Side-chain swaps in a minibinder for a DUF2185 protein

The target is a DUF2185 domain-containing protein from Nocardioides bruguierae.

Target sequence: MDEEHGAETDPRTDPRTGAGLGVSVSRRVHEGERPGYVVRDEPLGPHDSGWQLLVGDETPAELDDPFAIAVLPLAEVARRWPALAAVLRDGPLGGEWVRDAASGRYVPRPGEA

Starting minibinder: RRPVREIFSEDGYWDEYLELANSFIRKHGVEEVSVFMLATDRFLLWFLEKHGRMPSLEELEDFMEELLERMRRSR

A model of the two together, with the target as the first chain:
């Protein structure tokens, strides 16, 4: 009886693959530049935290590349950038934050209106 | 934003995608599967927006190979 293995067709839900959530990051953030723009969107699937990190000045040409966005585990993001901890803990779905250069804090971006 | 499964569910594409991804993960010993899969889900969205169609399985496997190389380079 192989029904159990057939139920594990999505690798993102397979318990053998680990439980960490992923954060989408620009290549520049992945390479170590400090995030300056943070967004929380609807998750794409069960391993997506919904968090996205950019430096904040990526050009359209930079972003028009299949590798312009990489992924880091959420735990790694929290470890690399402790200043994001409060946002990652408390930030609501749909929120946007910008790093204030003077304070080093991530402040909510006011609505466009 | 819609889950990737909903966007790519037609004509059995999602099942083909998962089968390819599972086969690739097993063959190459991919360790950070959540990272690999999320990055690949994002590729599907990028490709659809860029080209107006789903990637072929060959195009998808080419991406997976390059993604894995990059993931190993950054360890």
């Amino acid at each position: 009886m192989d029904e159990e293995h057939g139920a594990e067709t999505d690798p993102r839900t397979d318990p053998r693959t680990g439980a960490g959530l992923g954060v989408s990051v620009s290549r520049r953030v992945h390479e170590g530049e400090r995030p300056g723009y943070v967004v929380r969107d609807e998750p794409l699937g069960p391993h997506d935290s919904g968090w996205q990190l950019l430096v904040g000045d990526e050009t359209p040409a930079e972003l028009d590349d299949p590798f312009a966005i990489a992924v880091l585990p959420l735990a790694e993001v929290a470890r690399r950038w402790p200043a994001l901890a409060a946002v990652l803990r408390d930030g609501p779905l749909g929120g946007e934050w910008v790093r204030d250069a003077a304070s080093g804090r991530y402040v909510p971006r006011p609505g466009e209106a | 934003r819609r889950p990737v499964r909903e966007i790519f569910s037609e004509d059995g594409y999602w099942d083909e995608y998962l089968e390819l991804a599972n086969s690739f993960i097993r063959k190459h010993g991919v360790e950070e599967v959540s990272v690999f899969m999320l990055a690949t889900d994002r590729f599907l969205l990028w490709f659809l927006e860029k080209h107006g169609r789903m990637p072929s399985l060959e195009e998808l496997e080419d991406f997976m190979e390059e993604l894995l190389e990059r993931m190993r380079r950054s360890r």

Every structure and verdict here comes from computer prediction, and none from an experiment.

What does R42M + L45R + L67M do to the starting binder, our first reference? In its third helix, R42 hydrogen-bonds to target S24 and touches I69, while L45 rests on target L44. In the fourth, L67 grazes target F67.

Prediction: Binding is much weaker. M42 touches target S24, L44 and I69 but loses the hydrogen bond, R45 brings a charge against L44, and M67 meets F67. Either of the first two changes could be costly.

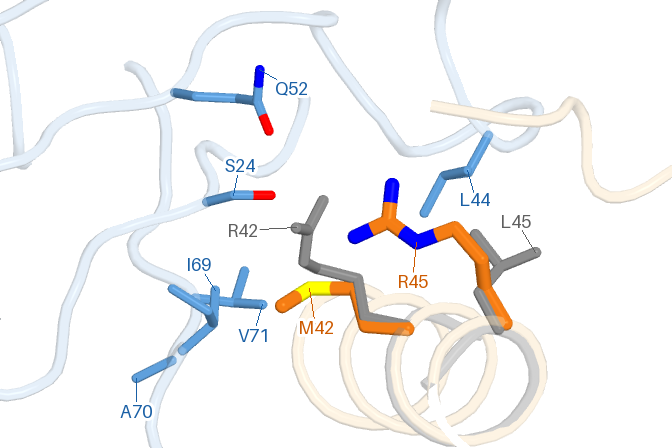
R42M + L45R near target S24, L44 and I69, with old side chains gray, new ones orange and target residues blue. Dashes in these pictures mark polar contacts in a single prediction; the discussion ignores those that don't recur across predictions.

How about S34N? Early in the binder's third helix, S34 hydrogen-bonds to target H47 and the backbone of G20.

Prediction: Affinity is higher, and this mutant becomes the reference. N34 keeps the G20 bond, still touches H47, and adds hydrogen bonds to target T17. The longer side chain probably reaches this loop more easily.

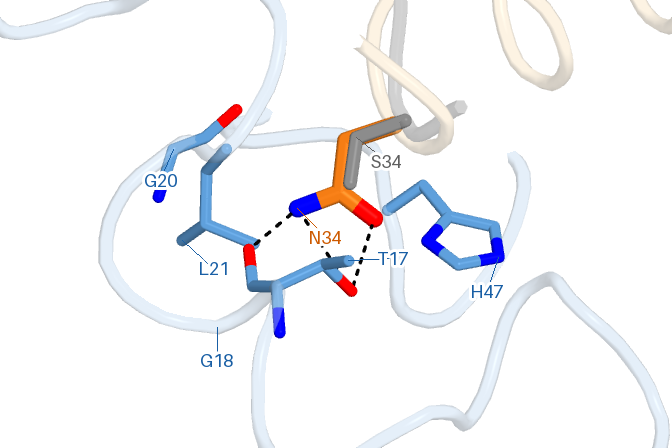
S34N beside target T17, G20 and H47.

What happens with V35M? Next door in the binder, V35 sits against target V71 and P73.

Prediction: Binding is essentially unchanged, so valine stays. Methionine keeps both partners and also reaches target G22. This nonpolar patch seems to accept a longer, flexible chain without rewarding it.

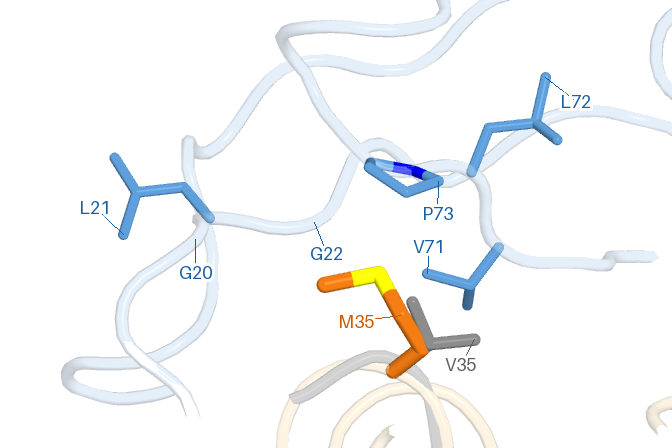
V35M by target G22, V71 and P73.

Where does W46N lead? W46, in the binder's third helix, lies across target D65 and P66.

Prediction: This is a poorer binder. N46 has no lasting contact, and binder V4 loses its backbone hydrogen bond to target L44, although R42 gains a salt bridge to target D48. Aromatic rings stack well on proline, and a small amide probably cannot replace that surface.

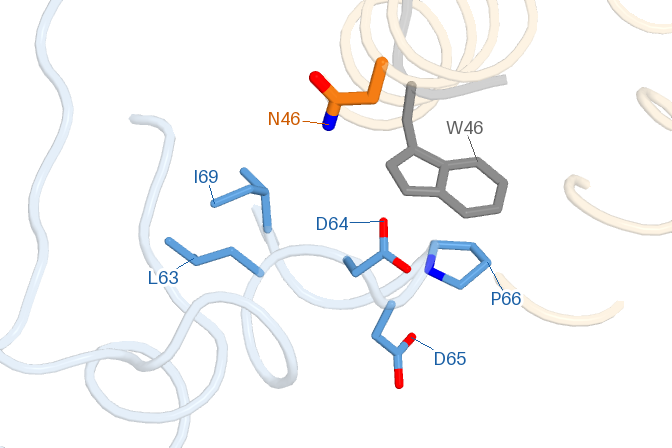
W46N near target D64, D65 and P66.

What about N34L? The reference's N34 hydrogen-bonds to target T17 and G20 and touches H47.

Prediction: Affinity is about level, and N34 stays. Leucine gives up the hydrogen bonds and nestles against target G20, L21 and H47. Nonpolar contact can apparently stand in for polar bonds here, so asparagine's earlier advantage may owe something to its size.

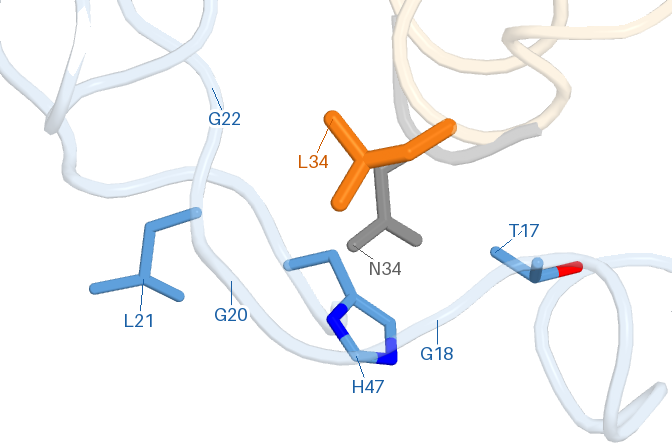
N34L among target T17, G20, L21 and H47.

How does L38R fare? L38, midway along the binder's third helix, fits among target G22, L44, D48 and V71.

Prediction: Binding is sharply diminished, and no reliable bound arrangement emerges, so new contacts cannot be read. Despite the nearby acid, a long, charged arginine probably suits this largely nonpolar site badly.

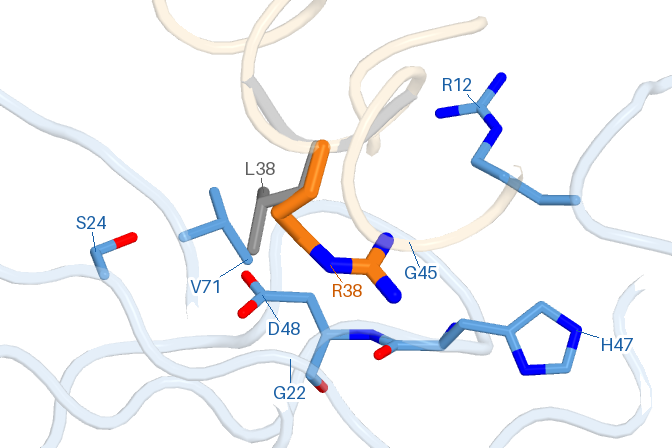
L38R with target G22, D48 and V71.

What comes of L18F + R26V + E66M? In the binder's second helix, L18 touches target D10 and R26 has no regular partner. E66, in the fourth, leans on target F67.

Prediction: Binding hardly moves, and the reference stands. Neither F18 nor V26 holds a contact, while M66 stays on F67. Binder W14 and N22 also let go of target R12 and P11, hinting that the second helix's contacts matter little.

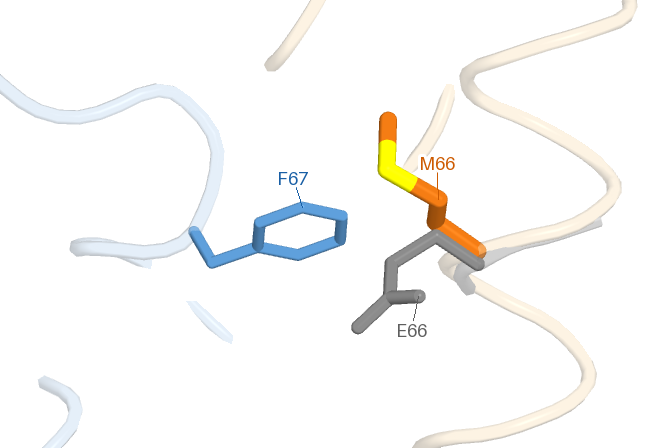
E66M next to target F67.

What is the effect of L45Y + L67D? Binder L45 rests on target L44, and L67 brushes target F67.

Prediction: The pair impairs binding. Y45 still meets L44 and D67 remains at the edge of F67, but binder V4 loses its backbone bond to L44. Tyrosine may crowd that loop, or aspartate, a poor helix former, may unsettle the fourth helix.

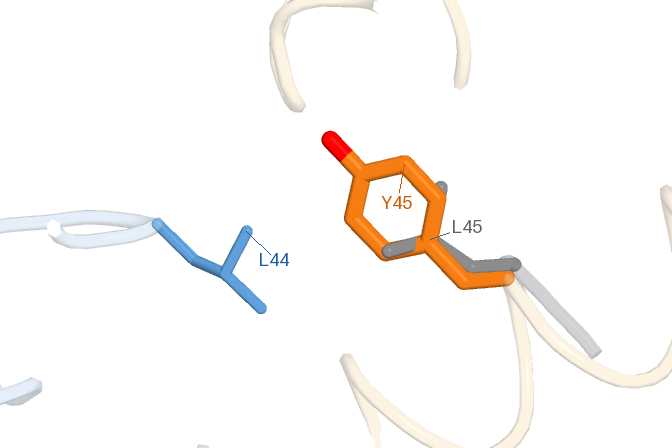
L45Y against target L44.

How does R26K + V35Y + L38A compare? Binder R26 has no settled contact, V35 covers target V71 and P73, and L38 lies among target G22, L44, D48 and V71.

Prediction: Affinity is far lower. K26 stays unengaged and Y35 keeps valine's partners, but A38 reaches only target H47 and V71. An underfilled site at 38 is a likely cause, though the bulky tyrosine may contribute.

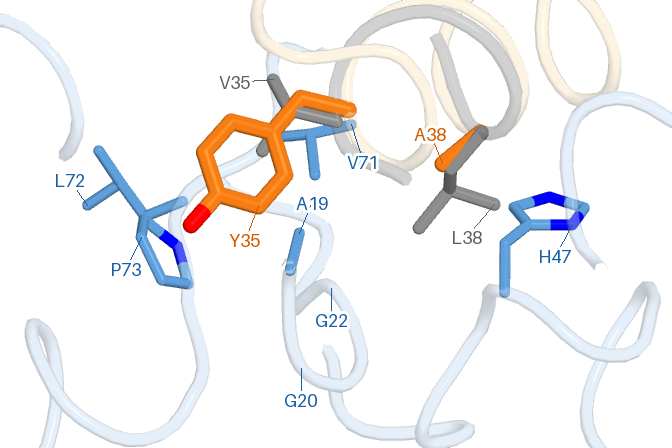
V35Y + L38A near target G22, H47, V71 and P73.

What does R75M do? R75 ends the binder chain and has no consistent target contact.

Prediction: Binding is much the same, and the swap is not kept. Methionine finds no partner either, as might be expected of a loose terminus.

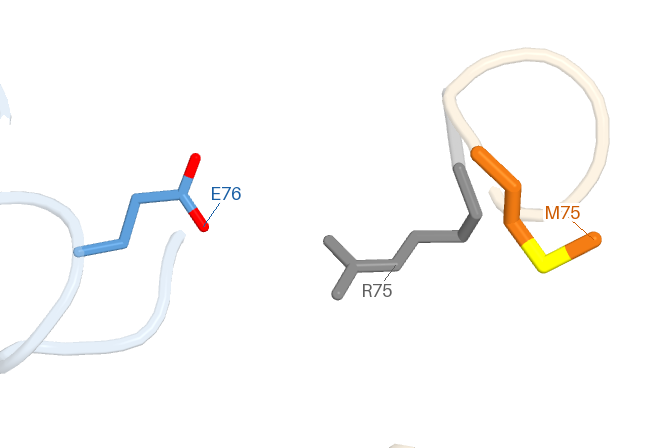
R75M with target E76.

And R42N + R75Q? In the reference, R42 hydrogen-bonds to target S24 and touches L44, while R75 is unengaged.

Prediction: Binding is stronger, and both swaps enter the reference. N42 keeps the S24 bond and Q75 stays free. Binder W46 gains contact with target D64, and L67 settles onto target F67. A compact amide may let the helix sit more snugly, though N42 is never tried alone.

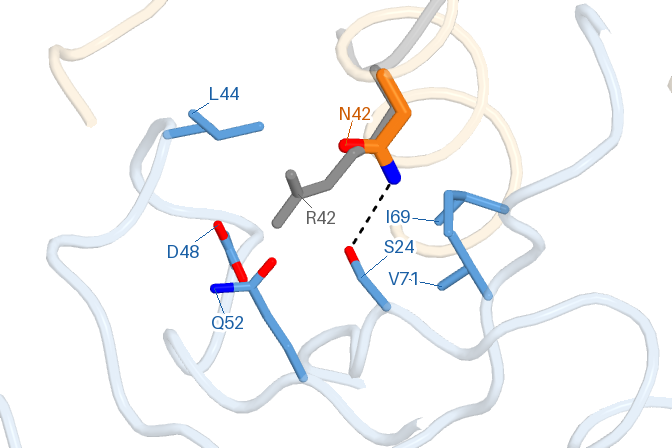
R42N near target S24, L44 and D48.

What follows from R1G + E32R + L67Y? Binder R1 touches target D41 and L44, hydrogen-bonds to the E42 backbone and forms a salt bridge with D48. E32, in a binder loop, skims target P73, and L67 lies on target F67.

Prediction: The mutant is a poorer binder. G1 merely brushes target E42, R32 pairs with target E76, and Y67 stays on F67. The new salt bridge plausibly fails to repay what R1 provided at the acidic loop.

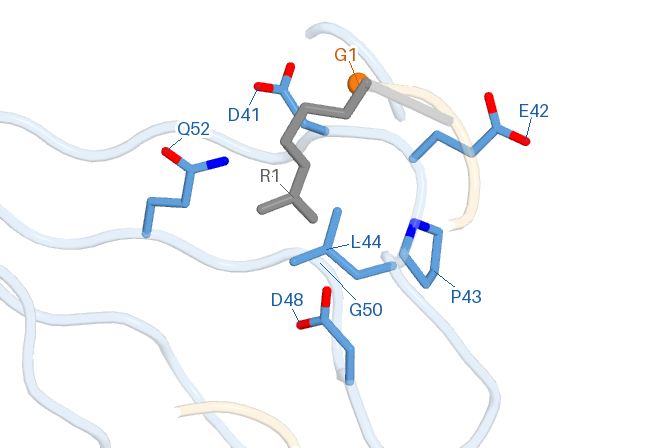
R1G by target D41, E42, L44 and D48.

What about R5E + N22D + R73A? Binder R5 and R73, in the first and fourth helices, have no persistent partners, and N22 only grazes target H5 and T9.

Prediction: The trio boosts binding and joins the reference. None of the new residues holds a target contact, but the binder shifts. N34 now touches target L21 and hydrogen-bonds to H47, and W46 hydrogen-bonds to target D64, while binder L38 and D41 lose H47. The contacts do not show which swap is responsible, or why.

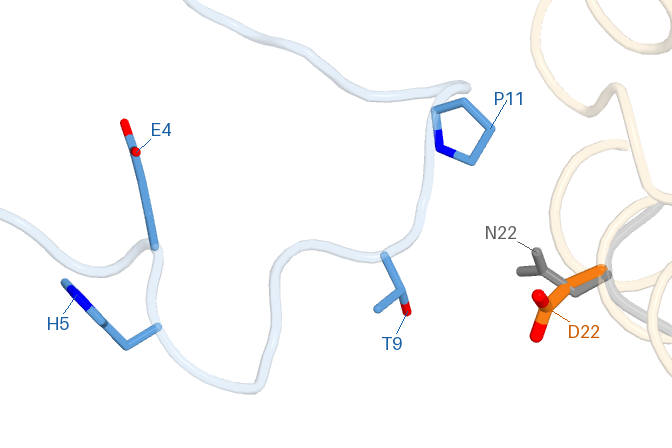
N22D near target H5, T9 and P11.

What happens with N34L + D41P + L45I? Binder N34 hydrogen-bonds to target G20 and H47 and touches L21. Binder D41 is at the fringe of target L44, and L45 rests on it.

Prediction: Binding is far weaker, and the binder moves. L34 meets target G22, H47 and V71, P41 and I45 hold no contacts, and binder R1 and V4 lose their bonds to the target backbone. N34L alone was neutral in an earlier reference, so suspicion falls mainly on proline, which tends to break a helix.

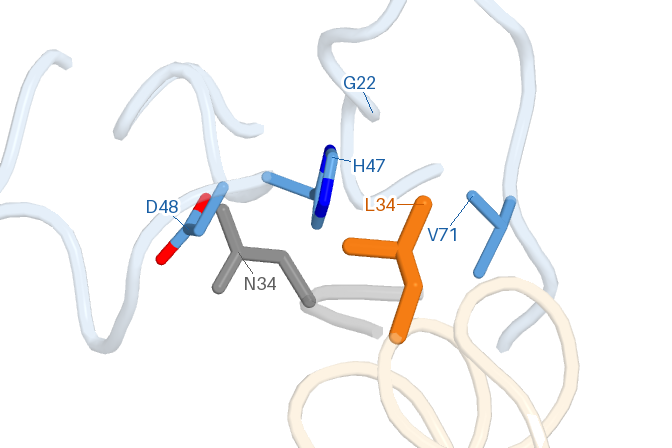
N34L by target G22, H47 and V71, with the old binder laid onto the new pose.

How does N34Y + V35I + R70Y turn out? Binder N34 engages target G20, L21 and H47, and V35 touches target V71 and P73. R70, in the fourth helix, lies on target F67 near the similarly charged R27.

Prediction: Affinity is lower. Y34 spreads over target G20, L21, G22, H47 and P73 without hydrogen bonds, I35 keeps valine's partners, and Y70 stays on F67 and bonds to target H30. Binder W46 loses its bond to target D64. The added bulk may disturb the fit, but the contacts give no clear explanation.

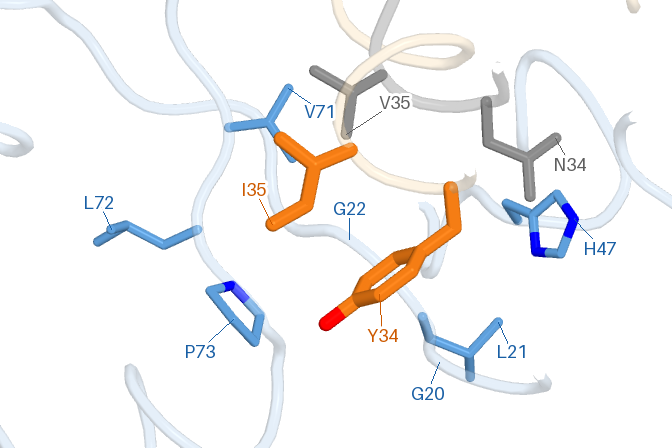
N34Y + V35I against target G20, L21, H47, V71 and P73.

What does V35A + L45V + L67Y bring? Binder V35 sits on target V71 and P73, L45 on target L44, and L67 on target F67.

Prediction: These swaps diminish binding. A35 loses P73, while V45 and Y67 only skim their partners. Thinner nonpolar contact at all these sites is a plausible reason.

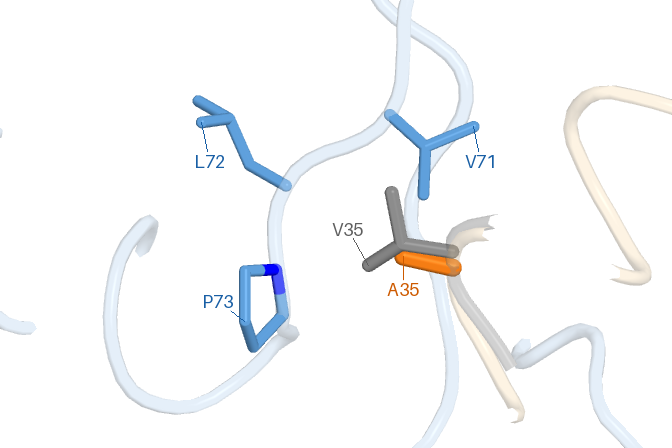
V35A beside target V71 and P73.

The best design carries R5E + N22D + S34N + R42N + R73A + R75Q. It is a far better predicted binder than the start, with a confidently modelled interface.

Final minibinder: RRPVEEIFSEDGYWDEYLELADSFIRKHGVEEVNVFMLATDNFLLWFLEKHGRMPSLEELEDFMEELLERMRASQ

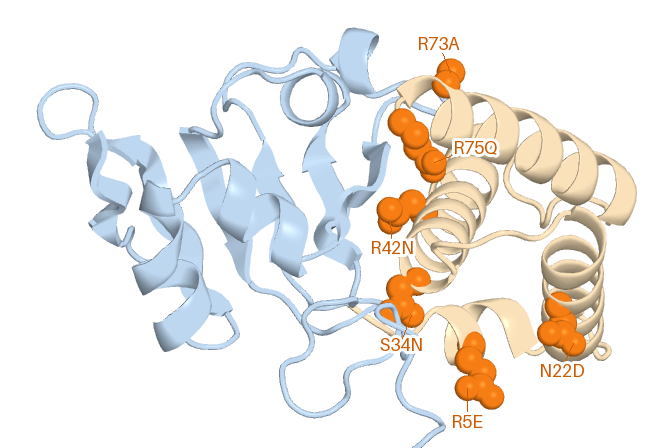
The whole final complex, with the target pale blue, the binder pale orange and side chains that differ from the start as orange spheres.

The predictions favor a binder whose third helix carries the interface. They want leucine at 38, against target G22, V23, D48 and V71, and tryptophan at 46, over target D65 and P66. Position 34 does well with a medium-sized side chain, asparagine or leucine, near target G20 and H47. Valine or methionine suits 35, on target V71 and P73. With less certainty, asparagine is favored at 42, where it hydrogen-bonds to target S24.

Around that core, the best model has binder R1 paired with target D48, V4 and L45 on target L44, F43 on target P66, and K50 paired with target D64. Binder F63, E66, L67 and R70 gather around target F67. The leucines at 45 and 67 look worth keeping, since every mutant replacing either has lower predicted affinity, though always alongside other swaps.

The predictions argue most directly against arginine at 38 and asparagine at 46. Combined swaps also cast doubt on alanine at 38, proline within the third helix, tyrosine at 34 or 35, and removing R1. Extra contacts alone do not ensure stronger predicted binding, and swaps that make no contact can still improve it.